# Nanobody mutations against Oceanospirillales elongation factor Tu

The target is elongation factor Tu from Oceanospirillales, a protein that delivers aminoacyl-tRNA to the ribosome. The sequence used here may cover only one domain.

Target sequence: MKHPSGYTIEDVIETGKQRRAQFDFDKFQPDFMGLVFLNADRGWPITSGVRPAHQVTSDILTSGEQMFFENDILMPGESARAYIKLLAPEYYPKSLSVGKEINMNSGGRVIGKVTILELYNEILLVGS

Starting design, a 112-residue nanobody (VHH): EVQLVESGGGLVQAGGSLRLSCVASGITFPLEFMAWYRQPPGNERDWVATIYGSSTKYADSVKGRFTVSRDNAKNTLYLQMNSLEPEDTATYYCWDFYYDIWGQGTLVTVSS

Predicted structure:
């Protein structure tokens, strides 16, 4: 598999290992933990540090950083859990719930989905 | 919205130098994992150089002549190109791996 970074798959895995090794939950302060699925037709994998746009509501598409804690790399067609920090959650309160499935986008297209497993930032929680 | 804009391209004589810039706007997370690519006329887009944190890597064809660097205070990626050859003629693009976005490109023409 040829990665568009010019790196080998082994180099990409190494960047994922480095990002995981640098991860600090208390500094990162994730908004939620999600199950991230990468579409099988995506041409290359993702790693910790990736920042796709998350379709939080029908009207809100916003960047969020994903930090995987069980894997160094997520290959097309695979799923893994990640801690996720969204850009400016105060602008879309009461938008998420455990079990909600949202699209993630990159390069102007849907590249996968995220299912909310644990919600940490209460501003985001749907009130009912 | 996140955008990358390249600049600094132009016409230069063989043996000359240019510095390309790629300015990122609309970002909140720091730039960390970025690359330069080039597309020679009529050819595929080729990898030139990558910067990841403080680590850099270069294609064999540019090692020793090109230097990639980043100024996070200015959200800018640079490519210093020295000892330019006609074979370096291409449109140069910057790319951010984590955001998966490309700039529109800047043309470099190296005359013999």
């Amino acid at each position: 598999m040829k990665h568009p970074s010019g790196y080998t798959i082994e180099d990409v895995i190494e960047t994922g290992k480095q990002r995981r090794a640098q991860f600090d939950f208390d500094k990162f302060q994730p908004d939620f933990m999600g199950l991230v699925f990468l579409n099988a037709d995506r041409g290359w994998p993702i790693t910790s540090g990736v920042r796709p746009a998350h379709q939080v509501t029908s009207d809100i598409l916003t960047s969020g950083e994903q930090m995987f804690f069980e894997n160094d790399i997520l290959m097309p067609g695979e799923s893994a859990r990640a801690y996720i920090k969204l850009l400016a959650p105060e602008y879309y309160p009461k938008s998420l719930s455990v079990g909600k499935e949202i699209n993630m986008n990159s390069g102007g297209r849907v590249i996968g989905k995220v299912t909310i497993l644990e919600l940490y930032n209460e501003i985001l929680l749907v009130g009912s | 919205e996140v955008q990358l804009v390249e600049s600094g391209g132009g016409l230069v004589q063989a043996g000359g130098s240019l510095r390309l810039s790629c300015v990122a706007s609309g970002i909140t997370f720091p730039l960390e994992f970025m690359a330069w690519y080039r597309q020679p006329p009529g050819n595929e887009r080729d990898w030139v150089a990558t910067i990841y944190g403080s680590s850099t890597k270069y294609a064999d064809s540019v090692k020793g002549r090109f230097t990639v660097s980043r100024d996070n205070a200015k959200n800018t990626l640079y490519l210093q190109m020295n000892s330019l050859e006609p074979e370096d003629t291409a449109t140069y693009y910057c790319w951010d791996f984590y955001y998966d976005i490309w700039g529109q490109g800047t043309l470099v023409t190296v005359s013999s």

The site includes the target's N-terminal loop (M1 to T8), a helix bearing D11, V12, T15 and R19, a loop from R42 to R51, and S63, S106 and G107. Residues are numbered sequentially along each chain, not by an antibody scheme.

All structures and effects described here are computational predictions about the binding interface, not measurements. Each mutant is made from the current lead and compared with it, beginning with the starting design.

## 1. Y52L

Binder Y52, in CDR2, lies against target T15 and hydrogen bonds to its backbone. Changing it to leucine is computed to be unfavorable.

The mutant cannot be placed reliably on the target. Leucine lacks the hydroxyl and has a different shape, but without dependable contacts it is unclear which difference matters.

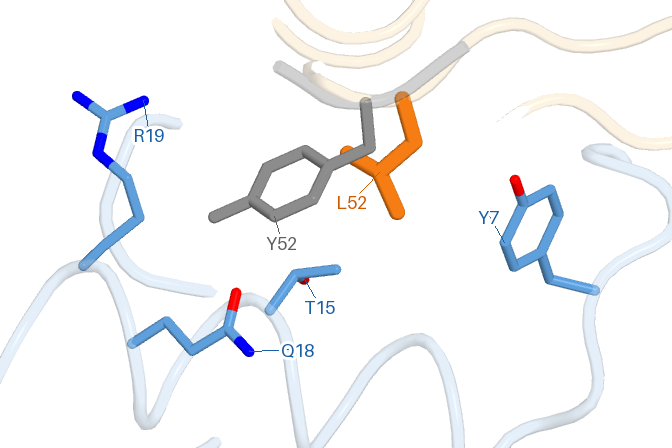
Y52L near target Y7, T15, Q18 and R19, with the old side chain gray, the new one orange and target residues blue. Only one of the repeated predictions is pictured each time, with dashes for its possible hydrogen bonds; the text counts only contacts that most of the models share.

## 2. W95P

In CDR3, binder W95 rests on target P4 and S5. With proline in its place, computed binding goes down sharply.

The predicted complex becomes uncertain. Proline removes a broad aromatic surface and restricts the backbone at the base of CDR3, and either could be responsible.

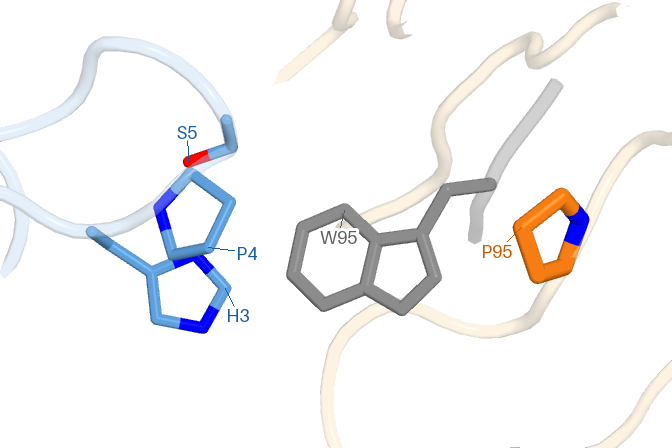
W95P beside target H3, P4 and S5.

## 3. F33Y

This mutation adds a hydroxyl to binder F33, a CDR1 residue touching target Y7 and T15. Computed binding goes down.

No dependable binding mode emerges. One possibility is that the ring sits in a snug spot with no room or hydrogen-bond partner for a polar tip.

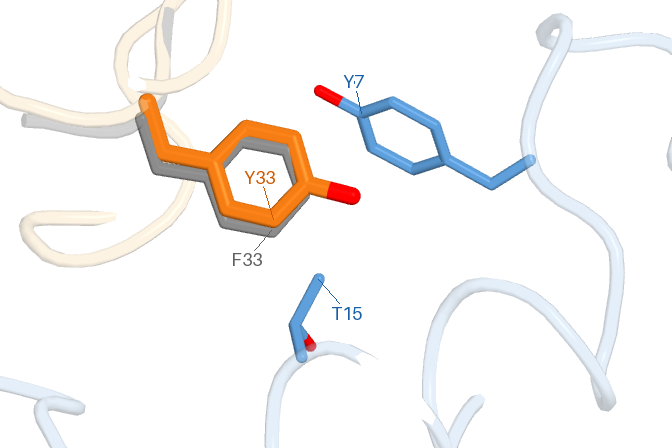
F33Y with target Y7 and T15.

## 4. Y99H

Binder Y99, in CDR3, leans on target R51. Histidine here is computed to be strongly unfavorable.

The model leaves the mutant's placement unresolved. A six-membered aromatic ring is a good partner for arginine, and the smaller, more polar imidazole may be a poor substitute.

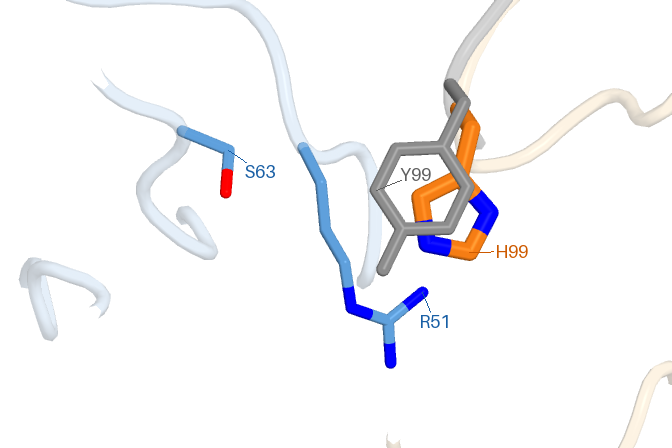
Y99H near target R51 and S63.

## 5. D100R

Binder D100, in CDR3, forms a salt bridge with target R42 and both touches and hydrogen bonds to S106. When it becomes arginine, computed binding goes down steeply.

No trustworthy complex is predicted. Reversing the charge probably turns attraction to R42 into repulsion, while also putting a much longer side chain next to S106.

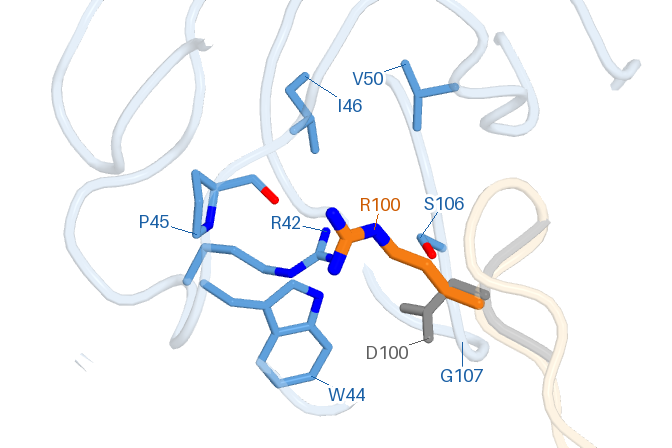
D100R laid onto the earlier design's pose, with target R42, W44, V50 and S106.

## 6. Y98R

Binder Y98, in CDR3, contacts target R19, G49, V50 and R51, and its backbone hydrogen bonds to that of R51. The mutation to arginine is computed to be highly unfavorable.

The nanobody's position is no longer well defined. The likely problem is that a flexible positive side chain replaces a flat ring close to the target's own arginines.

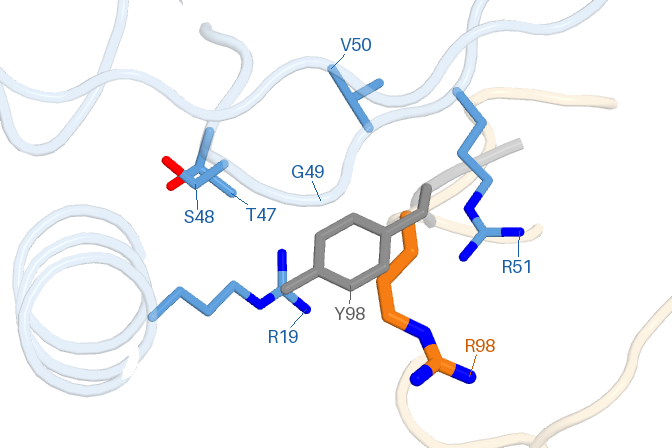
Y98R among target R19, G49, V50 and R51.

## 7. E32T

In CDR1, binder E32 makes a salt bridge with target R19. Threonine at this position makes computed binding go down substantially.

The prediction does not settle on an arrangement. Threonine is short and neutral, so losing the charge pairing is a plausible cause, though its branched shape could also disturb the loop.

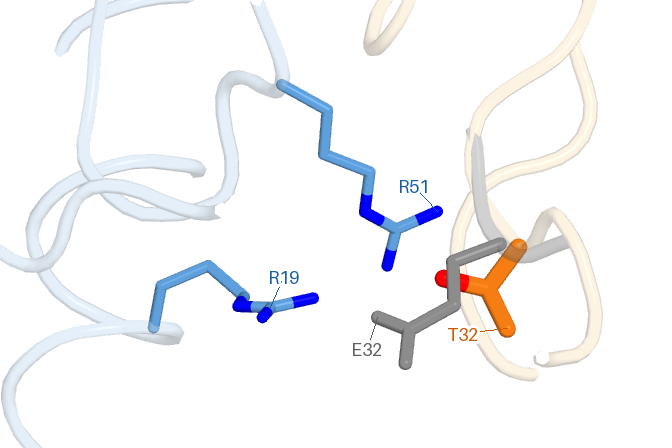
E32T laid onto the earlier design's pose, near target R19 and R51.

## 8. Y52I

Binder Y52, which touches target T15 and hydrogen bonds to its backbone, now becomes isoleucine. The mutation is computed to be favorable, and this mutant becomes the current lead.

I52 sits against target D11 instead, and the wider interface shifts. Binder W95 and F97 gain contact with target Y7, and binder F29 with R19. Binder T28 leaves target L87, F29 leaves E65, and P30 loses its backbone hydrogen bond to R51.

Leucine also lacks the hydroxyl and fared worse, so shape seems to matter more than hydrophobicity alone. Isoleucine branches closer to the backbone, which may let the nanobody settle differently against the helix.

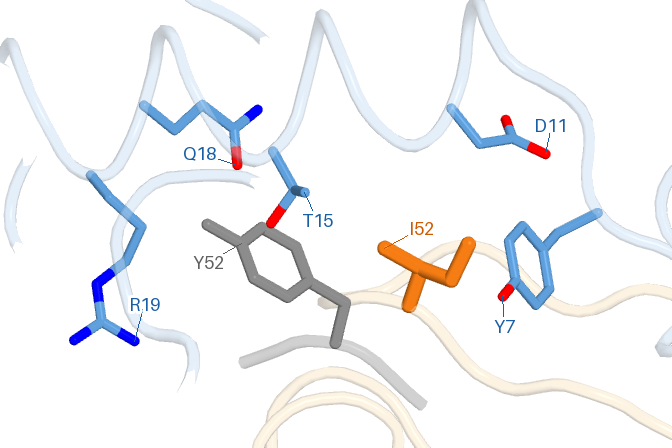
Y52I near target Y7, D11, T15 and R19.

## 9. Y99K

With I52 in place, binder Y99 still rests on target R51. Lysine here is computed to be very unfavorable.

The mutant has no convincing placement. Lysine offers no ring and brings a positive charge next to R51. Together with histidine, it suggests a preference for a larger, uncharged aromatic face.

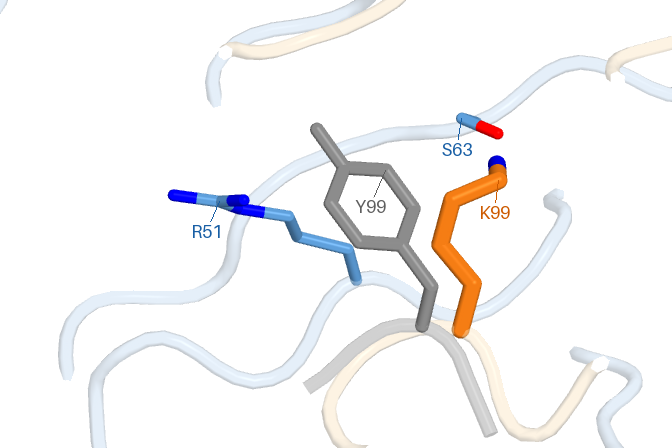
Y99K near target R51 and S63.

## 10. Y98Q

In the current lead, binder Y98 hydrogen bonds to target T15, touches G49 and V50, and keeps its backbone bond with R51. On mutation to glutamine, computed binding goes down markedly.

The resulting model is too uncertain to read contacts from. Glutamine is neutral, so charge cannot be the whole story at this position. Both it and arginine lack the ring, which points to aromatic packing as the need.

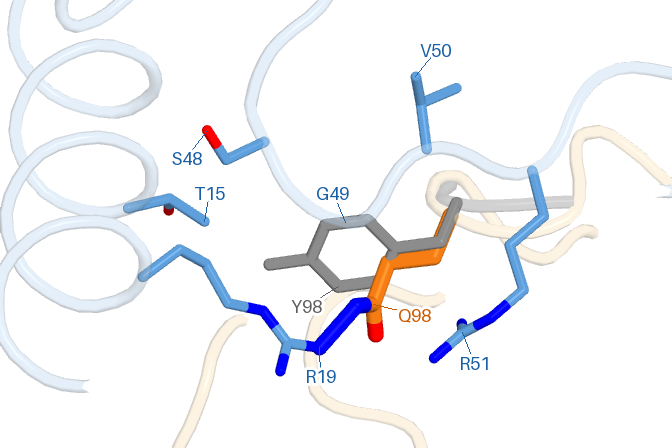
Y98Q among target T15, G49, V50 and R51.

## 11. Y99F

This mutation removes the hydroxyl from binder Y99, the ring lying on target R51. Computed binding is essentially unchanged, and the current lead keeps its tyrosine.

F99 stays on R51. Elsewhere, binder T50 gains a hydrogen bond to the backbone of target G6, while binder F29 loses contact with R19 and R51. Of the replacements tried here, only phenylalanine holds level, so the six-membered ring appears to matter and the hydroxyl appears dispensable.

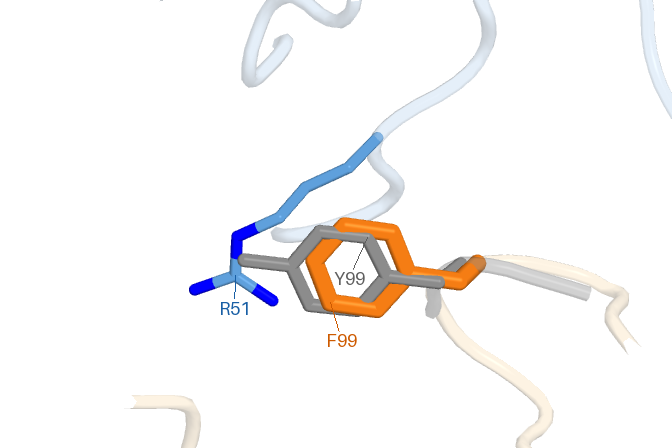
Y99F with target R51.

## 12. F97H

Binder F97, in CDR3, nestles among target Y7, V12, T47 and V50. Swapping it for histidine is computed to be strongly unfavorable.

The complex cannot be modelled with confidence. This pocket is largely nonpolar, and histidine probably fills it less well while burying nitrogens that need hydrogen-bond partners.

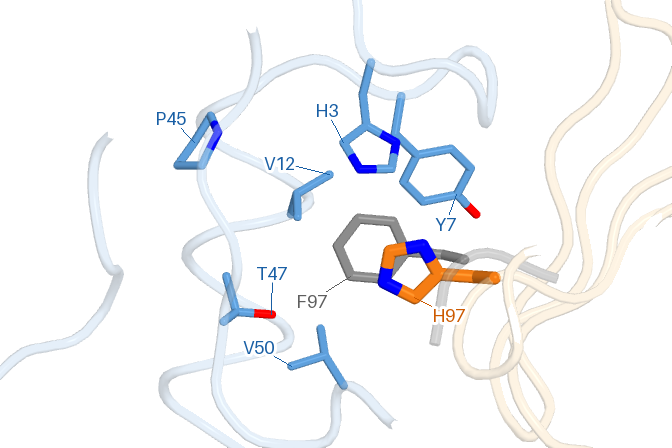
F97H among target Y7, V12, T47 and V50.

## 13. F29L

Binder F29, in CDR1, lies against target R19 and R51. With leucine, computed binding goes up, and the mutant becomes the current lead, carrying I52 and L29.

L29 only grazes R51, and binder T50 gains a hydrogen bond to the backbone of target G6. The smaller side chain may let the rest of the interface seat better. However, the same T50 bond appeared with Y99F without benefit, so the contacts do not fully explain the gain.

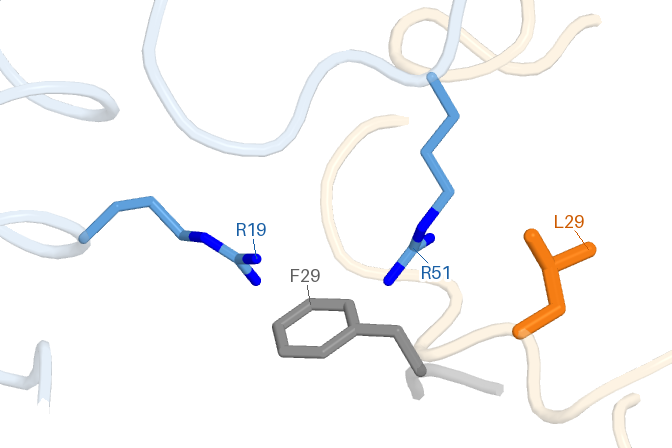
F29L near target R19 and R51.

## 14. F97Q

Binder F97, still surrounded by target Y7, V12, T47 and V50, is changed to glutamine. Computed binding goes down by a wide margin.

No reliable fit is found. As with histidine, the likely cost is putting a polar group into a pocket better served by a bulky hydrophobic ring.

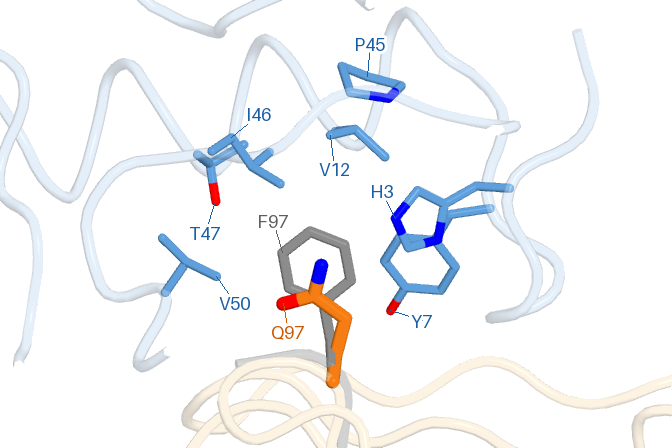
F97Q among target Y7, V12, T47 and V50.

## 15. Y98F

Binder Y98 now touches target T15, G49 and V50, with its backbone bonded to that of R51. The change to phenylalanine is computed to be favorable, and F98 joins I52 and L29 in the current lead.

F98 keeps those contacts and adds target R19, while neighboring binder F97 loses touch with V50. The ring that arginine and glutamine lacked is preserved. The hydroxyl makes no hydrogen bond in the preceding lead, so removing it may spare the cost of burying a polar group.

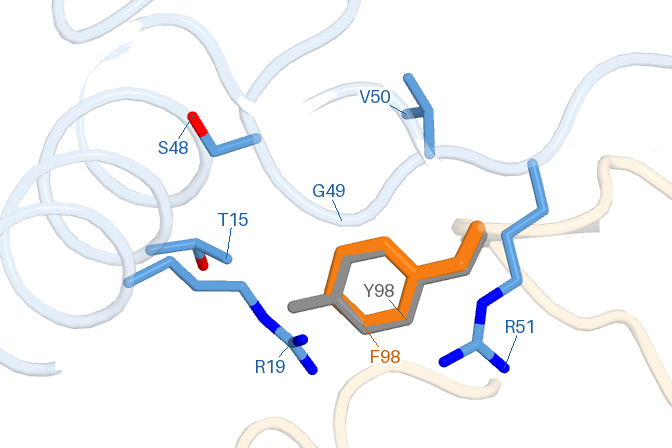
Y98F among target T15, R19, G49, V50 and R51.

## 16. F33N

Binder F33, still in contact with target Y7 and T15, becomes asparagine. This is computed to be highly unfavorable, and the current lead stands.

The mutant's orientation on the target is uncertain. Asparagine is both smaller and more polar, whereas tyrosine kept the ring and cost less. That pattern suggests the position needs a ring, preferably a nonpolar one.

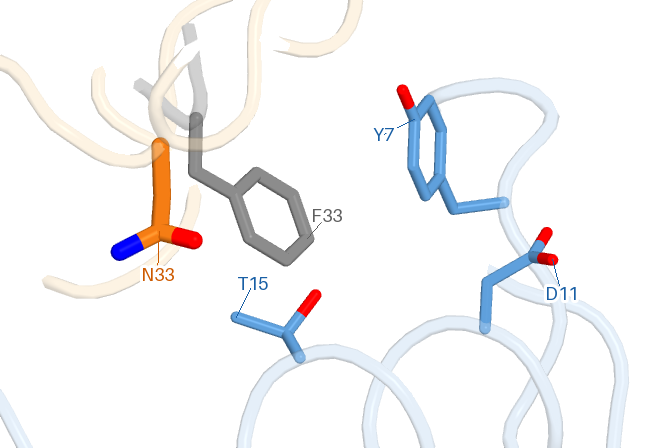
F33N near target Y7, D11 and T15.

## Final design

The best design carries F29L, Y52I and Y98F. Its predicted binding is far better than that of the start, and its interface is modelled with confidence.

Final sequence: EVQLVESGGGLVQAGGSLRLSCVASGITLPLEFMAWYRQPPGNERDWVATIIGSSTKYADSVKGRFTVSRDNAKNTLYLQMNSLEPEDTATYYCWDFFYDIWGQGTLVTVSS

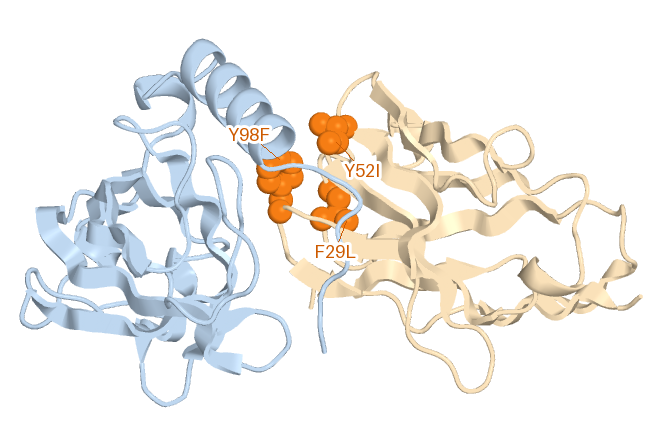
The final complex, with the target pale blue, the binder pale orange and side chains that differ from the start shown as orange spheres.

## What this target wants from a binder

The predictions favor an interface built on aromatic rings, mostly from CDR3. Binder F97 fits among target Y7, V12 and T47, and F98 covers T15, R19, G49 and V50 while bonding to the backbone of R51. Binder position 99 takes tyrosine or phenylalanine against R51. Binder F33 against Y7 and T15, and W95 against H3 and Y7, both fare better than the replacements tried.

The predictions also favor keeping acidic side chains. Binder D100 pairs with target R42 and hydrogen bonds to S106. Binder E32 is worth retaining too, although its initial salt bridge with R19 is not seen in the final interface. The final model also pairs binder K57 with target D11 and places framework Y37, R45, W47 and W102 along the N-terminal loop, but these positions are untested.

Smaller aliphatic side chains are preferred at binder positions 29 (leucine) and 52 (isoleucine, but not leucine). The changes to avoid, by these predictions, are positive charges at binder positions 98 to 100 near the target's arginines, polar replacements for the rings at 33 and 97 to 99, and proline at 95.